Designing a minibinder against a MaoC family dehydratase

The chemical problem at this site on a bacterial MaoC family dehydratase was how to grip a stretch of beta strands and loops with few large hydrophobic side chains. Glycines, prolines and small polar residues lay alongside a phenylalanine, a methionine and some charged groups, so a binder had to cover nonpolar surface without stranding polar atoms. All structures here were computed, and every effect on binding is a prediction from them, not a measurement.

Target sequence: MEGDGGGAAVGETYRRYWEDFHPGETLSYGEKRVTREEIVEFAREFDPQPFHLDDAAGAATHFGGLVASGWQSCGFAMRMLVDHVLRDSTSMGSPGVKSLRWLKPVRPGDTLHMHQTTLSTARHPHRRDIGFVNSRFEMLNQHDAVVLRMESGGMFLLRHPEAP

Starting binder, 78 residues: DDDDVEGLSKEELIEYIEKKLKKLRKKALKKGDSTEKFMKIAYKYIMKMLKKHGSEGMTYEADALLQWARVDYVEALQ

Structure prediction before any mutation:
């Protein structure tokens, strides 16, 4: 989904265009409860390290128990981002992630939510209908501790390409 | 002067452009150019090099290069 270069379909009403991202603004959204079953299911397919599969194996490590794959944590964040921001936007995708940090373990029973801060925006110097947005995404647990931090950016269509 | 890039693979061309954009960033920072001015300089350079290579159709890659050049510039201003 990210990086495919496709923009949102041309529509007359979207919730978010380029102009609706304001540097310095922090959005808060989402609620994801993490289950043991989904942790193990993801790990079996994509990241079958013992501490992502088994409580006893996790307890034998510095994790102290079963923990989710960091890549699964990215999936949790991405889904909340899609559901709350991107689905109703003029997003044209993203060419990648500037930085990604897994700051704390994600465990069965955690409840996760998002803070999204717009860091900078700029219009395309040639295309009048496109602008860039760079954002910091933080996923927080039920104790408001940041478990994942990511910086990434994308392109969005402008609502008013004719504006100065 | 830029090297002859016509013989590079597309991947090599992107790497070459990325290196040159770092140099352009340093120059623009010393001049005190605004982010907007730097983006115009960067975009002009990117499209020139794609044209020299015969890869004018790499518009997705051009916009990706520009986005990261902008992000790096904004970060350097802070």
């Amino acid at each position: 989904m990210e990086g495919d270069g496709g923009g949102a379909a041309v529509g007359e009403t979207y919730r978010r265009y380029w102009e609706d991202f304001h540097p310095g603004e922090t959005l808060s959204y989402g609620e994801k409860r993490v289950t043991r079953e989904e942790i193990v299911e993801f790990a079996r397919e994509f990241d079958p390290q013992p501490f992502h599969l088994d409580d006893a194996a996790g307890a034998a490590t510095h994790f102290g128990g079963l923990v989710a794959s960091g890549w699964q944590s990215c999936g949790f964040a991405m889904r909340m981002l899609v559901d709350h921001v991107l689905r109703d936007s003029t997003s044209m995708g993203s060419p990648g992630v500037k930085s990604l940090r897994w700051l704390k373990p994600v465990r069965p029973g955690d409840t996760l939510h998002m803070h999204q801060t717009t860091l900078s925006t700029a219009r395309h110097p040639h295309r009048r209908d496109i602008g860039f947005v760079n954002s910091r995404f933080e996923m927080l647990n039920q104790h408001d501790a940041v478990v994942l931090r990511m910086e990434s950016g994308g392109m969005f269509l402008l609502r008013h390409p004719e504006a100065p | 002067d830029d090297d002859d890039v016509e013989g590079l693979s597309k991947e090599e061309l992107i790497e070459y452009i990325e290196k040159k954009l770092k140099k352009l960033r340093k120059k623009a920072l010393k001049k005190g150019d605004s982010t907007e001015k730097f983006m115009k300089i960067a975009y002009k350079y990117i499209m020139k090099m794609l044209k020299k290579h015969g890869s004018e159709g790499m518009t997705y890659e051009a916009d990706a290069l520009l986005q990261w050049a902008r992000v790096d510039y904004v970060e350097a201003l802070q």

Binder helix 3 supplied most of the starting interface, running from D63 beside target H124 to E75 beside target K98. From helix 2, binder M39 and Y43 reached the region around target P125. Each design was compared with the parent sequence, meaning the best one so far.

Design 1. Predicted affinity for R70W: an improvement over the parent sequence. On helix 3, the arginine had hydrogen-bonded to target S120 and rested against F132. Tryptophan gave up that bond but spread over target S120, T121, A122, F132, V133 and N134. A broad, rigid ring probably covered these strands better than a flexible charged chain could. R70W was carried forward.

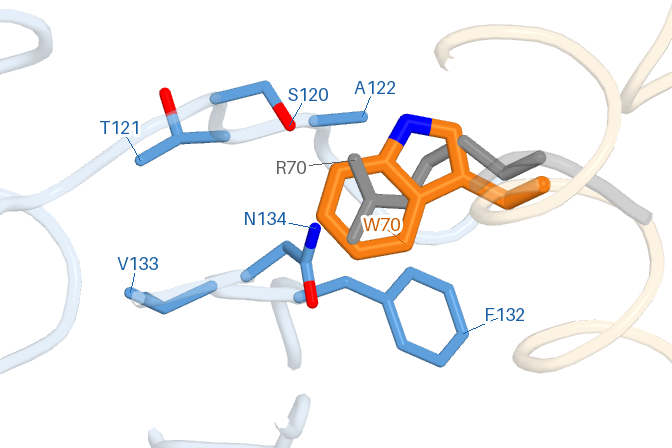
R70W beside target S120 to A122 and F132 to N134, with the old side chain gray, the new one orange and target residues blue. Throughout, dashed lines are the polar contacts of just the one model drawn; the description keeps to bonds found in a majority of the models.

Design 2. With Y43T applied, binding was predicted to go down sharply. The helix 2 tyrosine had lain against target loop residues H124, P125 and H126, and with threonine the binder could not be placed reliably. The short, branched side chain presumably lacked the reach and surface to meet those rings. Y43 stayed.

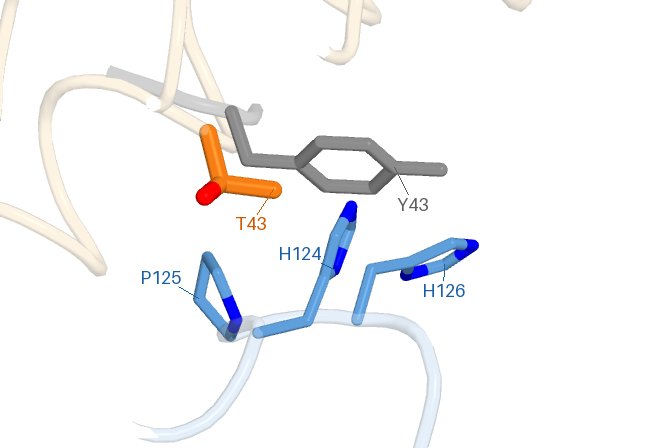
Y43T with target H124, P125 and H126.

Design 3. Modelled binding after W70N: greatly reduced. Asparagine still touched target F132 and hydrogen-bonded to N134, but the wider strand coverage disappeared. Binder M39 also lost target A122 and binder V71 lost target N134, while binder E75 gained packing against target K98. A hydrogen bond seemed a poor trade for so much ring surface, and W70 was retained.

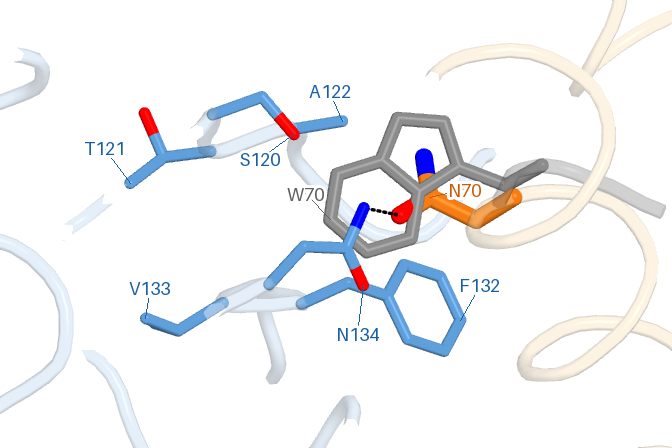
W70N with target S120 to A122 and F132 to N134.

Design 4. Predicted affinity for E75R: no real departure from the parent sequence. The glutamate, late in helix 3, had formed a salt bridge with target K98. Arginine packed against that lysine, bringing like charges together, but found its own salt bridge with target E151. The gain and the penalty may have cancelled. The edit was not kept.

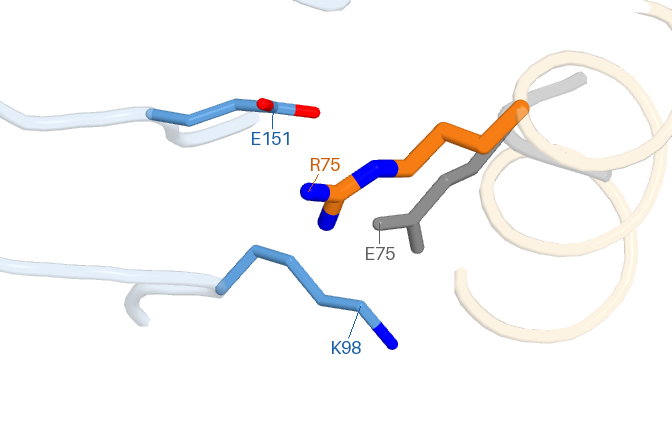
E75R with target K98 and E151.

Design 5. With Q67E+V74L applied, binding was expected to fall steeply. Binder Q67 had packed against target P95, F132 and G154 and hydrogen-bonded to the G153 backbone. Glutamate occupied the same patch, bonding to the G154 backbone instead. Leucine turned a glancing contact with target S120 into packing, while binder V71 lost target N134. Burying a negative charge at 67 was a plausible cost, though the two edits were not separated. Both were dropped.

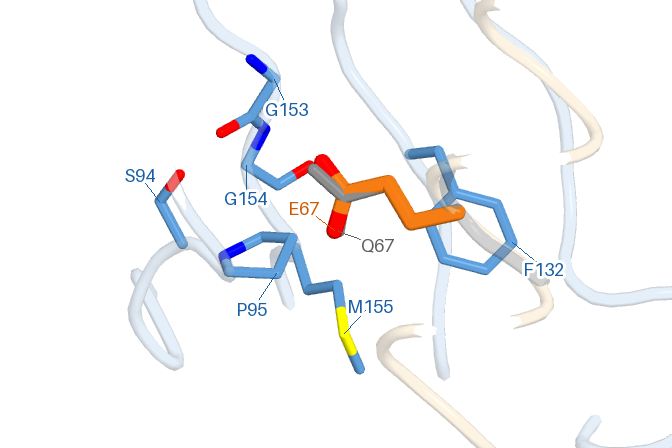
Q67E with target S94, P95, F132 and G153 to M155.

Design 6. Modelled binding after Q67K+W68F: reduced. Lysine lay against target F132 and G153 but lacked glutamine's backbone hydrogen bond and its contact with P95. Next door on helix 3, W68 had covered target P95 through K98, whereas phenylalanine reached only P95 and G96. Either the unpaired charge or the smaller ring could have been responsible, and neither edit was kept.

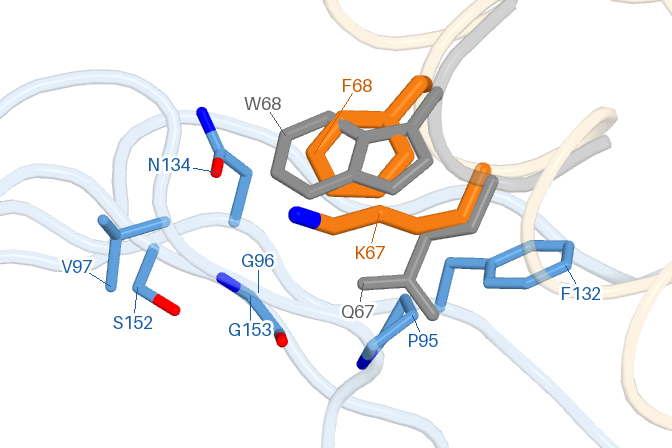
Q67K+W68F with target residues including P95 to V97, F132 and G153.

Design 7. Predicted affinity for Q67N+W68S: a large decline from the parent sequence. Asparagine preserved the bond to the target G153 backbone and the packing against P95 and F132, though not G154. Serine merely grazed target P95, and binder D63 lost target M155. Removal of the large ring at 68 looked the likelier cause, although the shorter amide may have contributed. The pair was discarded.

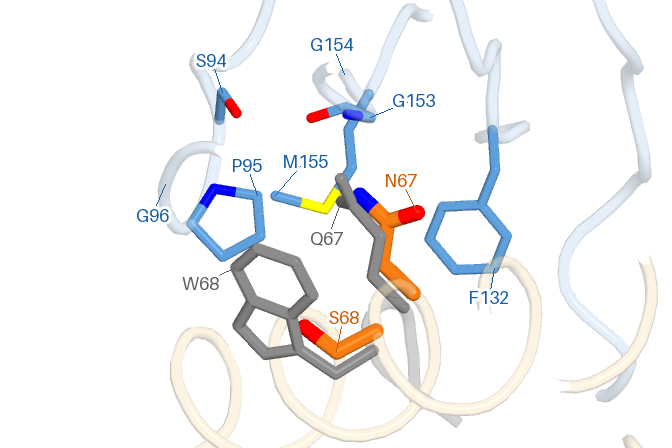
Q67N+W68S with target S94 to G96, F132 and G153 to M155.

Design 8. With Q67Y+W70A applied, binding was predicted to go up. Tyrosine packed against target P95, F132, G153 and G154, kept the G153 backbone bond and added a hydrogen bond to N134. Alanine only brushed target A122 and F132. Binder M39 also lost target A122, and binder V71 and D72 lost their hold on target K98. Given those losses, the tyrosine probably drove the gain by combining a ring with an uncharged polar tip, though it was never tried alone. Both edits were carried forward.

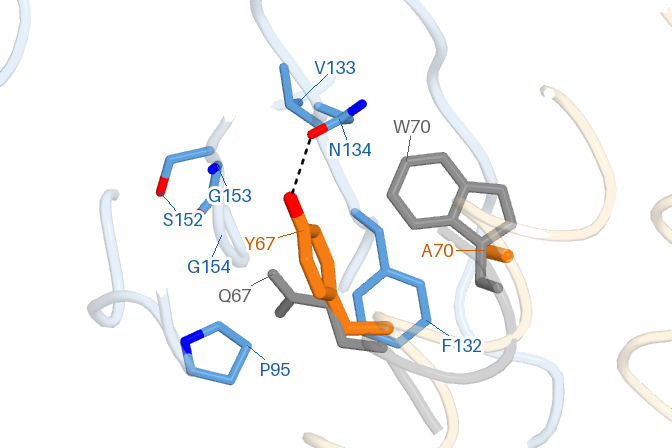
Q67Y+W70A with target P95, F132 to N134 and S152 to G154.

Design 9. Modelled binding after D72S+E75Q: essentially unchanged. In this parent sequence D72 hardly reached target K98, and serine made no lasting contact. Glutamine at 75 replaced the salt bridge to K98 with a hydrogen bond, suggesting that a neutral polar partner served this lysine about as well as an acid. Neither edit was adopted.

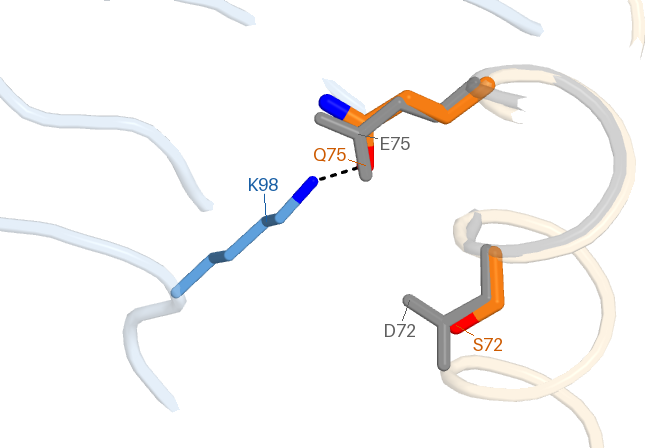
D72S+E75Q with target K98.

Design 10. Predicted affinity for T35V: about level with the parent sequence. This helix 2 threonine had only skimmed target A122, and the similarly sized valine had no consistent partner. The position was apparently too peripheral for its hydroxyl to matter. T35 stayed.

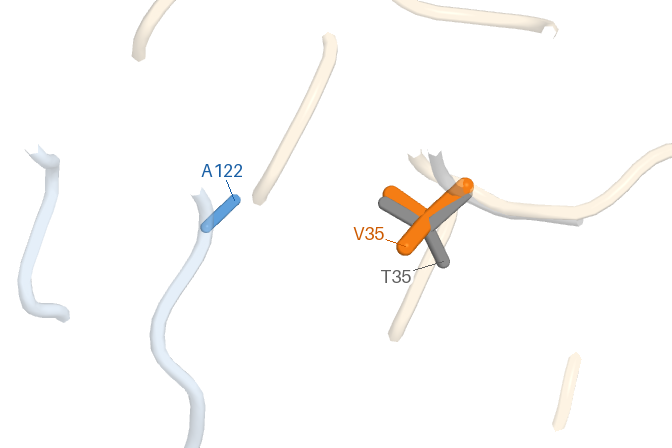
T35V with target A122.

Design 11. With M39S+D63I applied, binding was expected to drop heavily. On helix 2, serine kept methionine's contact with target P125 but lost F132. On helix 3, isoleucine still met target M155 but could not replace aspartate's hydrogen bond to H124. Binder W68 also came away from target P95 and G96. New contacts, including a bond from binder Y67 to the target V133 backbone, evidently did not compensate. Either edit could have done the damage, and both were dropped.

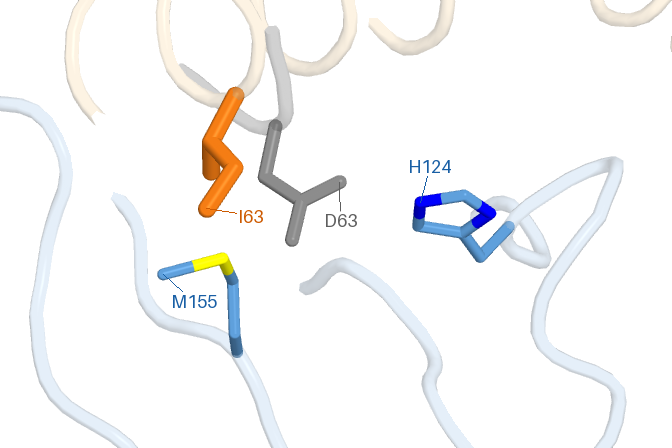
D63I with target H124 and M155.

Design 12. Modelled binding after M39E+Y43H: greatly reduced. Binder M39 had covered target P125 and F132, and binder Y43 the target loop from H124 to H126. No dependable bound arrangement emerged, so there were no new contacts to read. A charge facing nonpolar surface and a smaller, more polar ring were both plausible liabilities. The parent sequence stood.

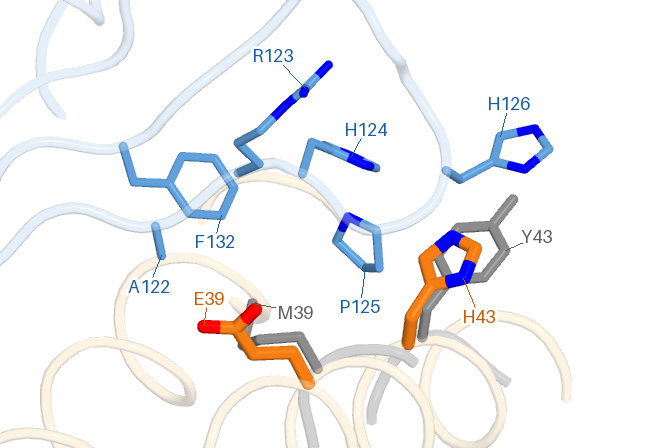
M39E+Y43H with target A122 to H126 and F132.

Design 13. Predicted affinity for V71H+D72H: a decline from the parent sequence. Valine had simply packed against target N134, while H71 hydrogen-bonded to target K98, N134 and E151. H72 found no stable partner, and binder W68 lost target P95. The richer contacts at 71 did not explain the result; perhaps they failed to repay the cost of stripping water from polar groups. Both helix 3 edits were discarded.

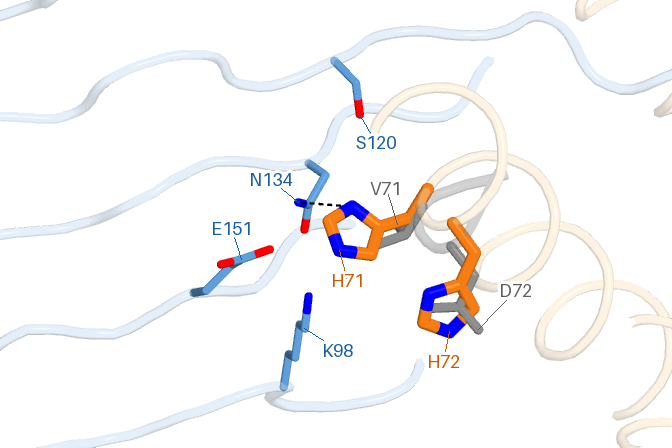
V71H+D72H with target K98, S120, N134 and E151.

Design 14. With L66W applied, binding was predicted to go down sharply. The helix 3 leucine had nestled against target H124, P125 and F132, and the tryptophan variant had no trustworthy placement on the target. The likely reason was that a space suited to leucine could not take the bulkier ring. L66 stayed.

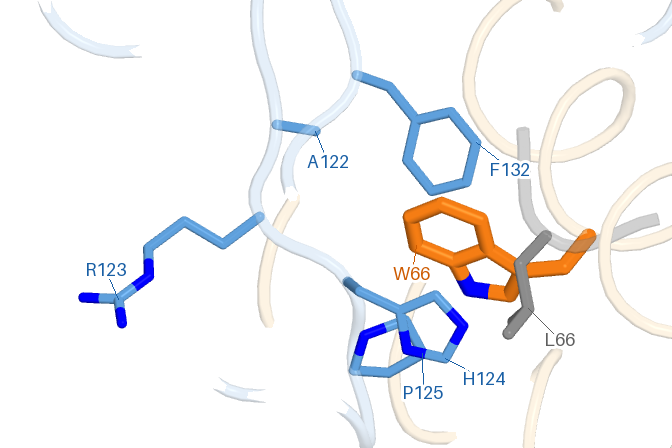
L66W with target A122 to P125 and F132.

Design 15. Modelled binding after D33K+A70W: improved. Position 33, in a binder loop, made no sustained target contact with either charge. Tryptophan at 70 again covered target S120 to A122 and F132 to N134. Binder M39 regained target A122 and binder V71 regained target K98, although binder Y67 slipped off target G154 and binder V74 off target S120. The contacts pointed to the tryptophan, in line with design 1, but a contribution from K33 could not be excluded. Both edits were kept.

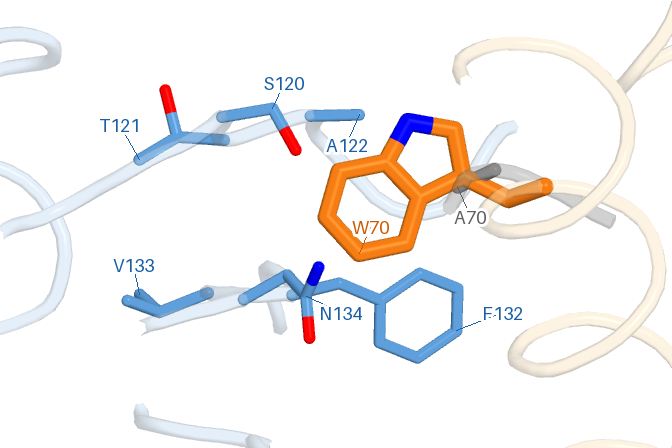
A70W with target S120 to A122 and F132 to N134.

The best overall was design 15, which differed from the start by D33K+Q67Y+R70W. It was predicted to bind far better than the starting binder, and its interface was modelled with confidence.

Final sequence: DDDDVEGLSKEELIEYIEKKLKKLRKKALKKGKSTEKFMKIAYKYIMKMLKKHGSEGMTYEADALLYWAWVDYVEALQ

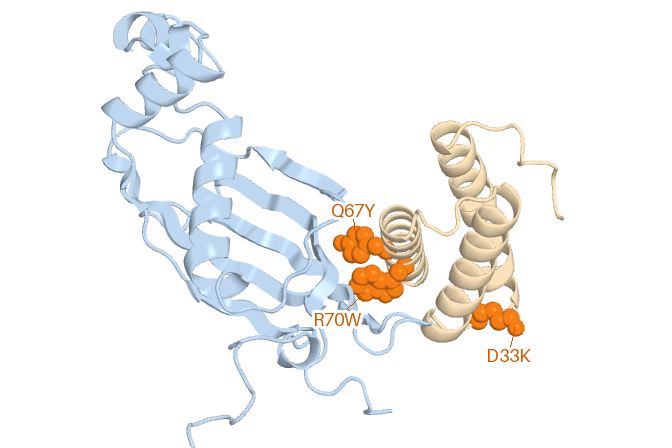
The whole final complex, with the target pale blue, the binder pale orange and the side chains changed by D33K+Q67Y+R70W as orange spheres.

Against this target, the predictions favored aromatic side chains along binder helix 3. Tryptophan at 70 covered the strands around target F132, tyrosine at 67 combined packing with hydrogen bonds to target N134 and the G153 backbone, and tryptophan at 68 lay along target P95 to K98. Designs with a charge at 67 or a smaller residue at 68 fared worse, though always as paired edits.

Around the target's H124 to H126 loop, the predictions favored keeping binder Y43 and L66, and, on evidence from paired edits, a nonpolar M39 and a hydrogen-bonding D63. The edge near target K98 was more forgiving, accepting other polar residues at binder 72 and 75, although the compact V71 with D72 was preferred to a pair of histidines. The changes to avoid, by these predictions, were shrinking the ring at 43, crowding position 66 and trading broad packing at 70 for a small polar side chain.